# Editing an antibody Fv against a Paenibacillus BsuPI domain protein

The target was the intracellular proteinase inhibitor BsuPI domain-containing protein from Paenibacillus.

Target sequence: MPKYTHANSANEGTFTPFLITDKEVVLTSVIAMHVSPGNRIILQMEVGWEKPMNWDMGEIEIVLRKDAPDGPVVYWTLESCFVSAHTIVEQVEIGENPVHVYYLSVLSSEHRAIIVGPYLLKCTVME

Starting Fv: VH: QVQLVQSGSELKKPGASVKVSCKASGYTFTSSDMNWVRQAPGQGLEWMGWIDTDTGEPTYAQGFTGRFVFSLDTSVSTAYLQISSLKAEDTAVYYCARDKPGISRKLGRRPAMDVWGQGTTVTVSS VL: DIQMTQSPSTLSASVGDRVTITCRASQSINSYLAWYQQKPGKAPKLLIYKASNLESGVPSRFSGSGSGTEFTLTISSLQPDDFATYYCQQDFSSILTFGQGTKLEIK

Predicted complex (target, then binder):
């Protein structure tokens, strides 16, 4: 049963689309509160992105970090797209402390992704 | 343009040694680790191991822990495979191949070998 | 080591056919699987990484799917240029392993 939820998002059109590089960029973060040790924390991630015109395939890495923007990586994926994609992924974490912060970040080693939105990070703490 | 260019084919006698070079260009050499892959005539691909291009530490697959040595010269962006005490069964094409760059390297993940050298044929015959 | 088993070993097909090649792992490798194409006398070429992601420069008729222990490479409409041997490779373990290969012959 969910005991706490927090989400942050940005809809398409609410920010200027931007090219990402080999330097990791934090899109957003969430705070998981009211956590008891052993509680499951469900992290839902969404990233809307597209390829730059000078590439035939886009490529993005999506990263979830724990407790600090440069903290331990608890989720990673590497994705491609022909034109654009709305990548939706999920991670389950086990609570240790009463509060945990999670950071959704992105990068593209060969500059093959433009963040266009929407993007979302949502945590749900389960009893 | 990302490219790996290997040294030319070698004809050797049993007991000799060979050193195959793999020169990288078009990217930061130490940002991607280097693999070595063997293909005997008419056979499939066989992963021999890899070398960490930042630390120089090699890892060898089982069966390649003796006569096979991986090394680097980062000043010329070059990886090397040395095979000592050559045997006829070492006759093969040897490829170098880099791992895809990205944060996966820091996570101990190696998602694919995206760029390959053209291969170096080593022929060992008496 | 994680064994990778491909099927079939040899496949004959005509131009325009839909072709499917299967790769099975001896244990779960999640989605850490790559597909390579190799033509005679040439180095292997990366087609698909992380099970389903198409590499730059690879025609869109190629696709990959699967997770866990069972994976497929599909060519939706076979072209003459697709005559080659195809290899899967797991990158879940620190010790990488290839499948034995599938030779695709064009009739």
């Amino acid at each position: 049963m969910p005991k706490y939820t927090h989400a942050n998002s940005a809809n398409e059109g609410t920010f200027t689309p931007f090219l990402i590089t080999d330097k990791e960029v934090v899109l957003t973060s969430v705070i998981a509160m009211h956590v008891s040790p052993g509680n499951r924390i469900i992290l839902q991630m969404e990233v809307g992105w597209e390829k730059p015109m000078n590439w035939d395939m886009g490529e993005i890495e999506i990263v979830l970090r724990k407790d600090a923007p440069d903290g331990p990586v608890v989720y990673w994926t590497l994705e491609s797209c022909f034109v654009s994609a709305h990548t939706i992924v999920e991670q389950v974490e086990i609570g240790e402390n009463p509060v945990h912060v999670y950071y959704l970040s992105v990068l593209s080693s060969e500059h093959r992704a433009i963040i266009v939105g929407p993007y979302l990070l949502k945590c749900t703490v389960m009893e | 343009q990302v490219q790996l260019v290997q040294s030319g084919s070698e004809l050797k006698k049993p007991g000799a040694s060979v050193k195959v070079s793999c020169k990288a260009s078009g990217y930061t050499f130490t940002s991607s680790d280097m693999n070595w892959v063997r293909q005997a005539p008419g056979q499939g691909l066989e992963w021999m191991g890899w070398i960490d291009t930042d630390t120089g530490e090699p890892t060898y697959a089982q069966g390649f822990t003796g006569r096979f040595v991986f090394s680097l010269d980062t000043s010329v962006s070059t990886a090397y495979l040395q095979i000592s005490s050559l045997k006829a069964e070492d006759t093969a094409v040897y490829y170098c191949a880099r791992d895809k760059p990205g944060i996966s390297r820091k996570l101990g993940r190696r998602p694919a070998m995206d760029v390959w050298g053209q291969g170096t044929t080593v022929t060992v015959s008496s | 080591d994680i064994q990778m088993t491909q099927s079939p070993s040899t496949l004959s097909a005509s131009v325009g056919d839909r072709v499917t090649i299967t790769c099975r792992a001896s244990q779960s490798i999640n989605s850490y699987l790559a597909w390579y194409q190799q033509k005679p006398g040439k180095a292997p070429k990366l087609l698909i990484y992380k099970a389903s992601n198409l590499e730059s420069g690879v025609p869109s008729r190629f696709s990959g799917s699967g997770s866990g222990t069972e994976f497929t490479l599909t060519i939706s409409s076979l072209q003459p240029d697709d005559f080659a041997t195809y290899y899967c490779q797991q990158d879940f373990s620190s010790i990488l392993t290839f499948g034995q290969g599938t030779k695709l012959e064009i009739k």

All structures and binding effects reported here were computed, and none was measured.

## 1. Heavy S104M

In complex with the target, heavy S104M (numbered sequentially along each chain) was predicted to be roughly affinity-neutral. Ser104 in CDR-H3 rested against target Trp76, and methionine did the same, while heavy Lys100 picked up a contact with target Leu78. The longer, greasier side chain apparently offered little extra. The starting design remained the incumbent.

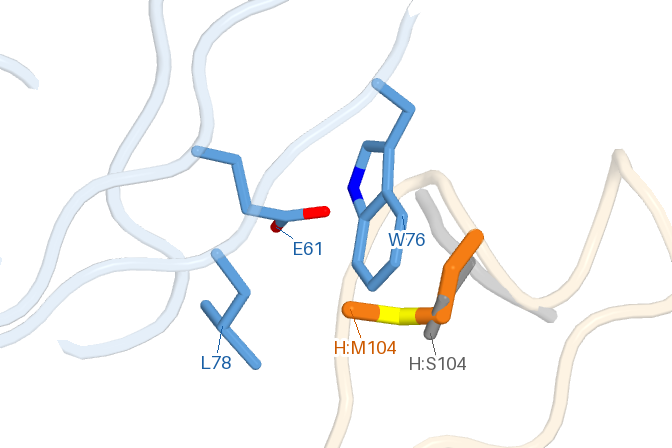
Heavy S104M, with the old side chain in gray, the new one in orange, and target Glu61, Trp76 and Leu78 in blue. The close-ups each come from a single predicted structure, whose polar contacts are dashed; only those that persist from model to model count as bonds in the text.

## 2. Heavy I103R

Under heavy I103R, predicted affinity moved sharply downward. Ile103 in CDR-H3 had packed against target Val63 and Leu107 while its backbone hydrogen-bonded to target Glu61. The mutant could not be placed reliably on the target and was dropped. A long, charged side chain probably suited this small hydrophobic patch poorly.

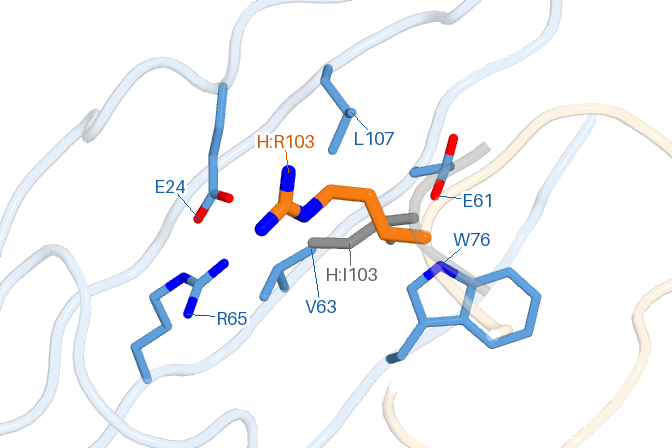
Heavy I103R, with target residues including Glu61, Val63, Arg65 and Leu107.

## 3. Heavy K100N

Summary for heavy K100N: a large predicted setback. Lys100 in CDR-H3 had formed a salt bridge with target Glu59, although it also lay near the like charge of target Arg112. No dependable pose emerged with asparagine, which is shorter and neutral. The salt bridge seemed to be worth more than any relief from repulsion, and lysine stayed.

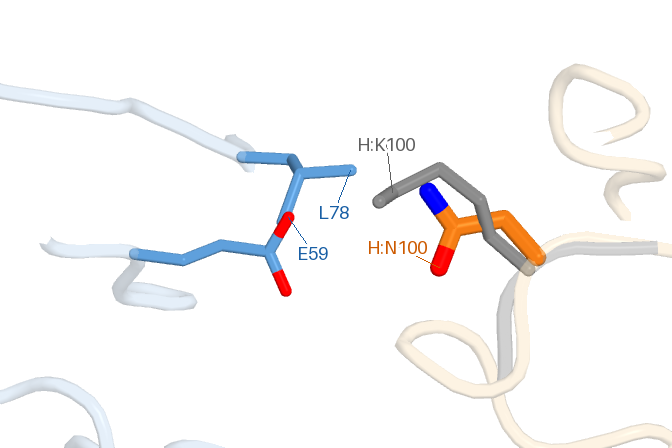
Heavy K100N laid onto the earlier design's pose, beside target Glu59 and Leu78.

## 4. Heavy G102S

Heavy G102S was entered as a predicted improvement on the incumbent. Gly102 in CDR-H3 had only grazed target Glu61 and Ser109, whereas serine hydrogen-bonded to Glu61. Pairing a small hydroxyl with the carboxylate plausibly outweighed the loss of a contact between heavy Pro101 and target Ser109. This mutant became the incumbent.

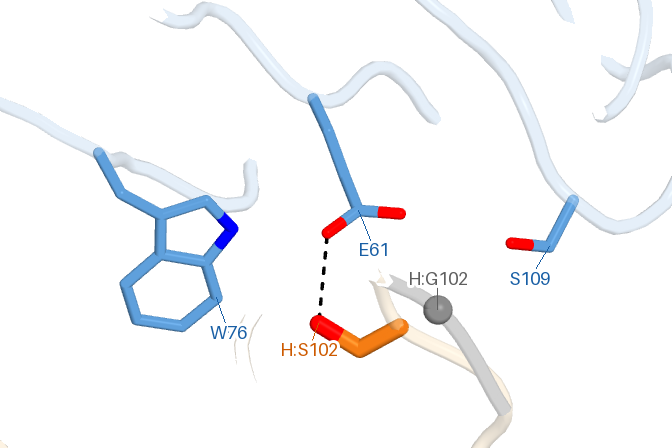
Heavy G102S, with target Glu61, Trp76 and Ser109.

## 5. Heavy S102I

When introduced into the incumbent, heavy S102I severely impaired modelled binding. Isoleucine has no hydroxyl to offer target Glu61, and the complex was too uncertain to show new contacts. Taken with the glycine and serine results, this suggested a tight, polar spot with little room for a branched hydrocarbon. Serine was retained.

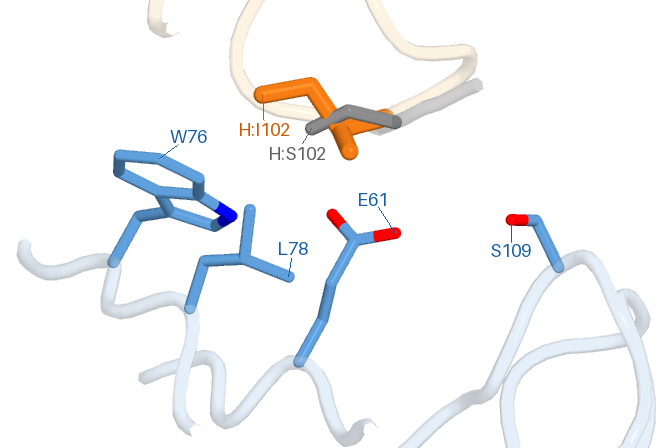
Heavy S102I, with target Glu61, Trp76, Leu78 and Ser109.

## 6. Heavy I103P

For the Fv in complex with the target, heavy I103P was computed to be strongly affinity-reducing. In the incumbent, Ile103 touched target Glu61, Val63 and Leu107 and kept its backbone hydrogen bond to Glu61. The mutant gave no trustworthy pose and was discarded. Proline lacks an amide hydrogen, restricts the backbone and reaches less far, so it may have compromised both the bond and the packing.

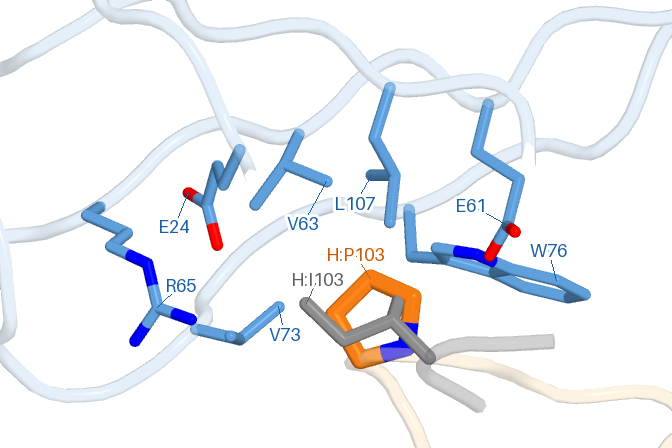
Heavy I103P, with target residues including Glu61, Val63, Trp76 and Leu107.

## 7. Light Y49N

Under light Y49N, expected affinity moved downward. The framework residue Tyr49 had hydrogen-bonded to target Glu59 and lain against both Glu59 and Leu78. Asparagine scarcely reached either, probably because it was too short.

Heavy Ser102 also lost its bond to target Glu61, and heavy Pro111 left target Leu78. New contacts from heavy Ile103 to target Trp76 and from light Asn53 to target Leu78 evidently did not compensate, and the incumbent stood.

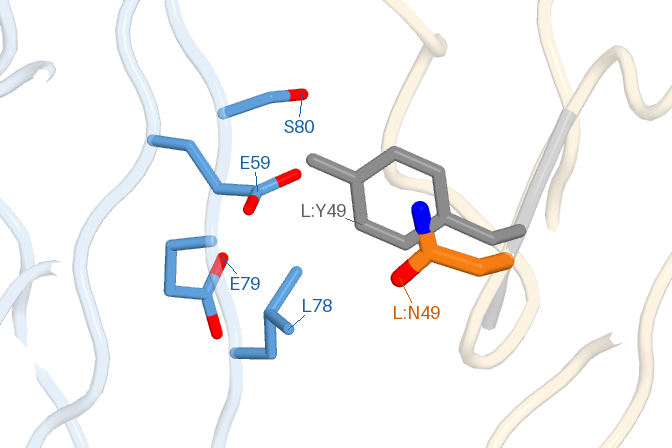
Light Y49N, with target Glu59, Leu78, Glu79 and Ser80.

## 8. Heavy L107Y and light Y32G

Summary for heavy L107Y with light Y32G: a predicted setback. In CDR-H3, tyrosine kept the contacts that leucine had made with target Val73 and Trp76. In CDR-L1, glycine gave up Tyr32's packing against that same tryptophan. Contacts also disappeared between heavy Ile103 and target Glu61, and between light Ser56 and target Trp55.

Removing the light-chain ring was a plausible cause, but the paired edits could not be judged separately. Neither was kept.

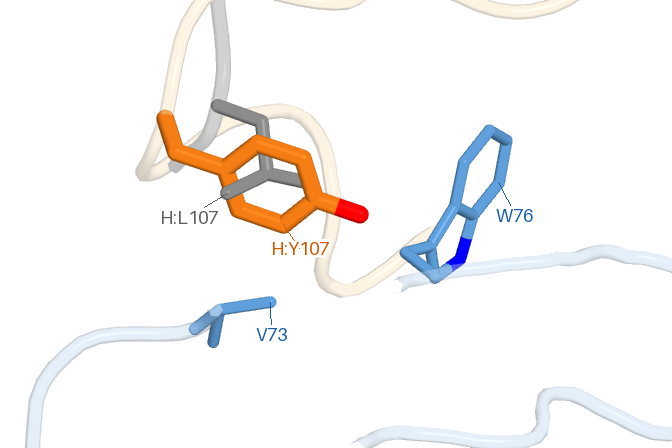
Heavy L107Y, with target Val73 and Trp76.

## 9. Heavy P111R and light N53S

Heavy P111R with light N53S was entered as a large predicted regression from the incumbent. Pro111 in CDR-H3 had rested on target Leu78. Asn53 in CDR-L2 had hydrogen-bonded to the target backbone at Leu78 and Ser80 and packed against target Glu79 and Ser80.

Serine might have been too short for those bonds, or arginine poorly accommodated beside a leucine. With two edits and no reliable pose, the cause stayed open, and both were dropped.

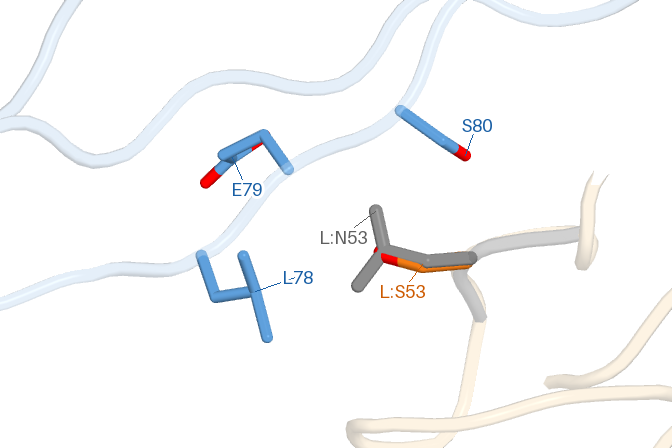
Light N53S laid onto the earlier design's pose, beside target Leu78, Glu79 and Ser80.

## 10. Heavy S104R and light L54I

Introduced together, heavy S104R and light L54I impaired predicted binding. Heavy Arg104 still lay against target Trp76, as serine and methionine had. In CDR-L2, Ile54 preserved leucine's backbone bond to target Ser80 and its contact with target Phe82, but no longer reached target Met57.

Heavy Ile103 gained a contact with target Trp76, while heavy Ser102 lost its bond to target Glu61 and heavy Pro111 parted from target Leu78. Either arginine's bulk or isoleucine's different branching could have disturbed the fit. The incumbent was unchanged.

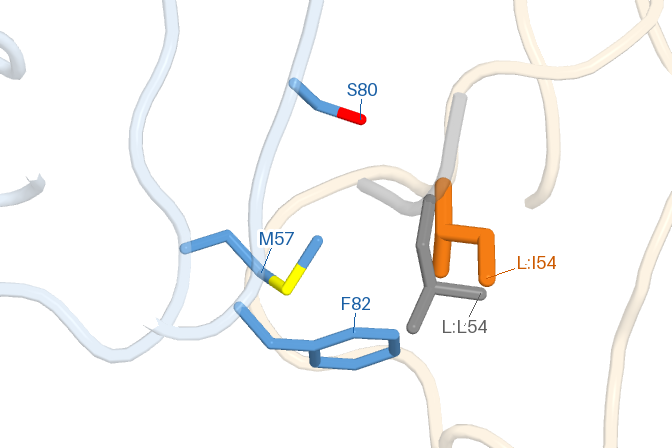
Light L54I, with target Met57, Ser80 and Phe82.

## 11. Light N53D

Under light N53D, computed affinity fell steeply. Asn53's bonds to the target backbone at Leu78 and Ser80 gave way to a complex with no well-defined arrangement. Aspartate is nearly the same size, but its side chain cannot donate a hydrogen bond and would put negative charge beside target Glu79. Either difference could have mattered, and asparagine stayed.

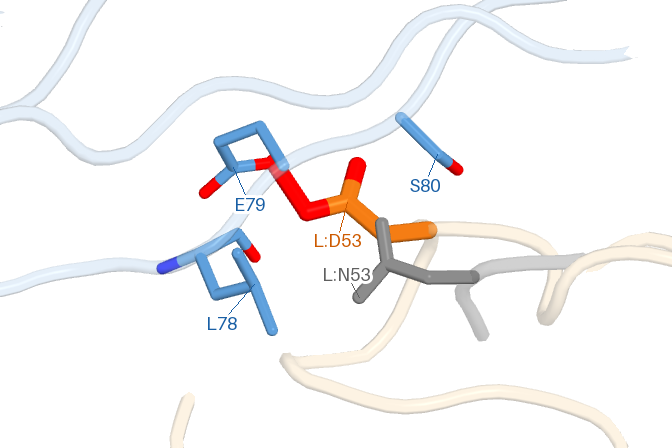
Light N53D, with target Leu78, Glu79 and Ser80.

## 12. Heavy P111I

Summary for heavy P111I: a predicted improvement. Proline had touched target Leu78, whereas isoleucine packed against target Trp76, and heavy Lys100 gained a second salt bridge, to target Glu110.

The light chain gave up some contacts. Its Asn53 lost the bond to target Leu78 and the packing against target Glu79, and its Leu54 lost the backbone bond to target Ser80. Hydrophobic contact with the indole and the added charge pair presumably outweighed these losses. The mutant, carrying heavy G102S and P111I, became the incumbent.

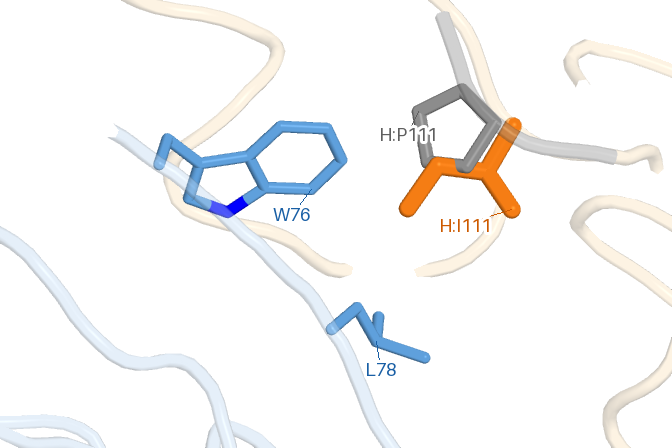
Heavy P111I, with target Trp76 and Leu78.

## 13. Light S56D

Light S56D was entered as a regression from the incumbent in modelled binding. Ser56 in CDR-L2 had leaned on target Trp55 and hydrogen-bonded to target Asp56. The new aspartate kept the tryptophan contact, packed against target Asp56 and bonded to the target backbone at Asp56 and Met57. Heavy Pro101 also gained a contact with target Glu110.

However, the edit put two carboxylates close together, and light Gly57 lost its backbone bond to target Asp56. Repulsion probably cost more than the added contacts returned, and the edit was set aside.

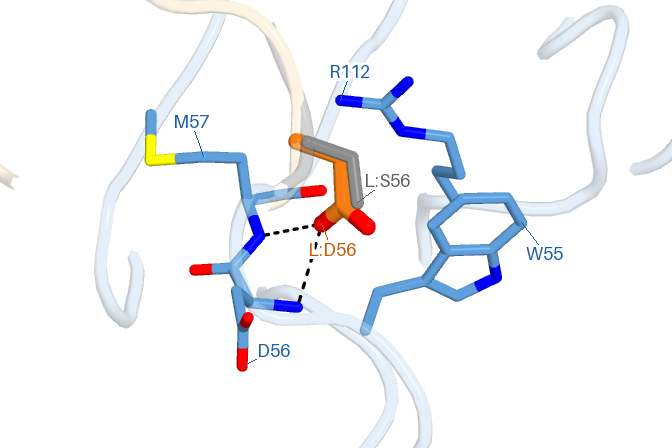
Light S56D, with target Trp55, Asp56, Met57 and Arg112.

## 14. Light Y32R and light Y49L

When introduced together, light Y32R and Y49L greatly impaired predicted binding. Arg32 made no stable contact where tyrosine had met target Trp76. Leu49 still touched target Leu78 but lost both the hydrogen bond and the packing with target Glu59.

Heavy Lys100 lost its bridge to target Glu110, and light Glu55 came near the like-charged target Glu59. Light Lys50 traded packing on target Trp76 for a bond to target Thr77, and light Asn53 switched its bond from the backbone of target Ser80 to that of Leu78. Losing either aromatic ring could have contributed, and neither edit was carried forward.

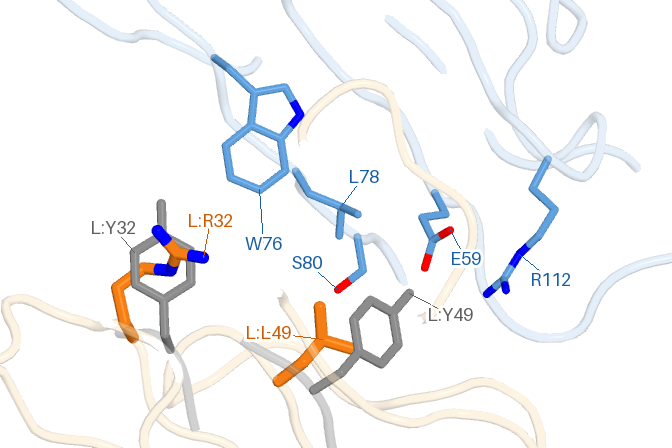
Light Y49L and Y32R, with target Glu59, Trp76, Leu78, Ser80 and Arg112.

## 15. Light Y32F and light D91L

For the Fv in complex with the target, light Y32F with D91L was predicted to be affinity-enhancing. Phe32 packed against target Trp76 as tyrosine had, which suggested that the hydroxyl was dispensable. Position 91 in CDR-L3 made no lasting target contact as either aspartate or leucine.

The contacts did not explain the gain, and neither edit could be credited alone. Both were carried forward.

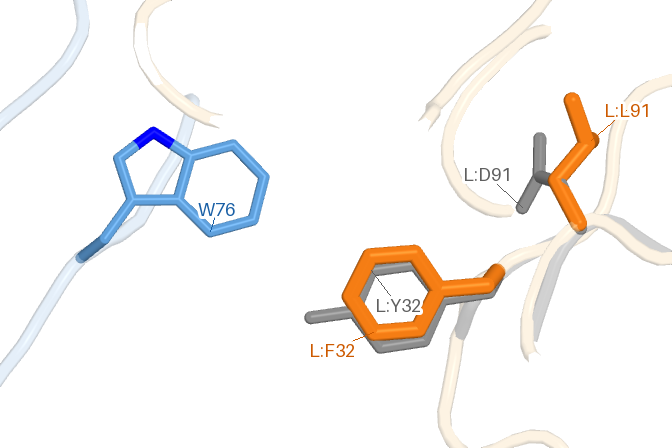
Light Y32F and D91L, with target Trp76.

## The resulting design

The best design combined heavy G102S and P111I with light Y32F and D91L. It was predicted to bind far better than the starting Fv, and its interface was modelled with confidence.

Final Fv: VH: QVQLVQSGSELKKPGASVKVSCKASGYTFTSSDMNWVRQAPGQGLEWMGWIDTDTGEPTYAQGFTGRFVFSLDTSVSTAYLQISSLKAEDTAVYYCARDKPSISRKLGRRIAMDVWGQGTTVTVSS VL: DIQMTQSPSTLSASVGDRVTITCRASQSINSFLAWYQQKPGKAPKLLIYKASNLESGVPSRFSGSGSGTEFTLTISSLQPDDFATYYCQQLFSSILTFGQGTKLEIK

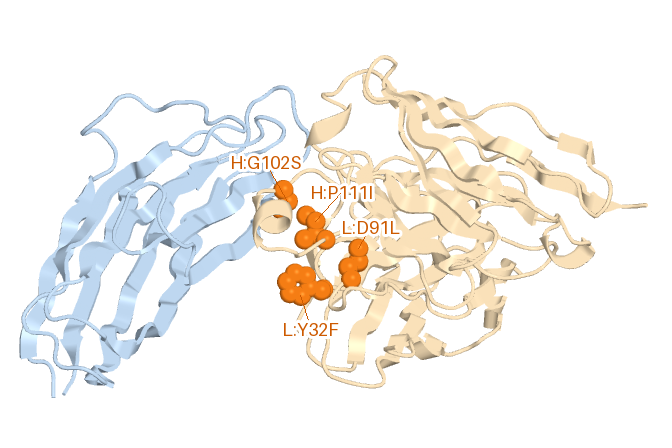
The whole final complex, with the target in pale blue, the Fv in pale orange and the side chains that differ from the start as orange spheres.

## What this target wanted from a binder

The predictions favored an interface carried by CDR-H3, CDR-L2 and the adjoining light framework. Facing the target's acidic residues, they preferred positive charge or hydrogen-bond donors: heavy Lys100 for Glu59 and Glu110, a small serine at heavy 102 for Glu61, light Tyr49 for Glu59, and light Ser56 for Asp56. A neutral amide at light 53 suited the target strand around Ser80.

Hydrophobic side chains were favored at heavy 103, over target Val63 and Leu107, and at heavy 111, against target Trp76. That tryptophan also met heavy Leu107 and an aromatic ring at light 32, while light Leu54 covered target Met57 and Phe82, although these three binder positions were edited only in pairs.

The predictions argued against aspartate at light 53 or 56, arginine or proline at heavy 103, a bulky hydrophobe at heavy 102, and shorter replacements for heavy Lys100 or light Tyr49. Matching the local chemistry appeared to matter more than simply adding contacts.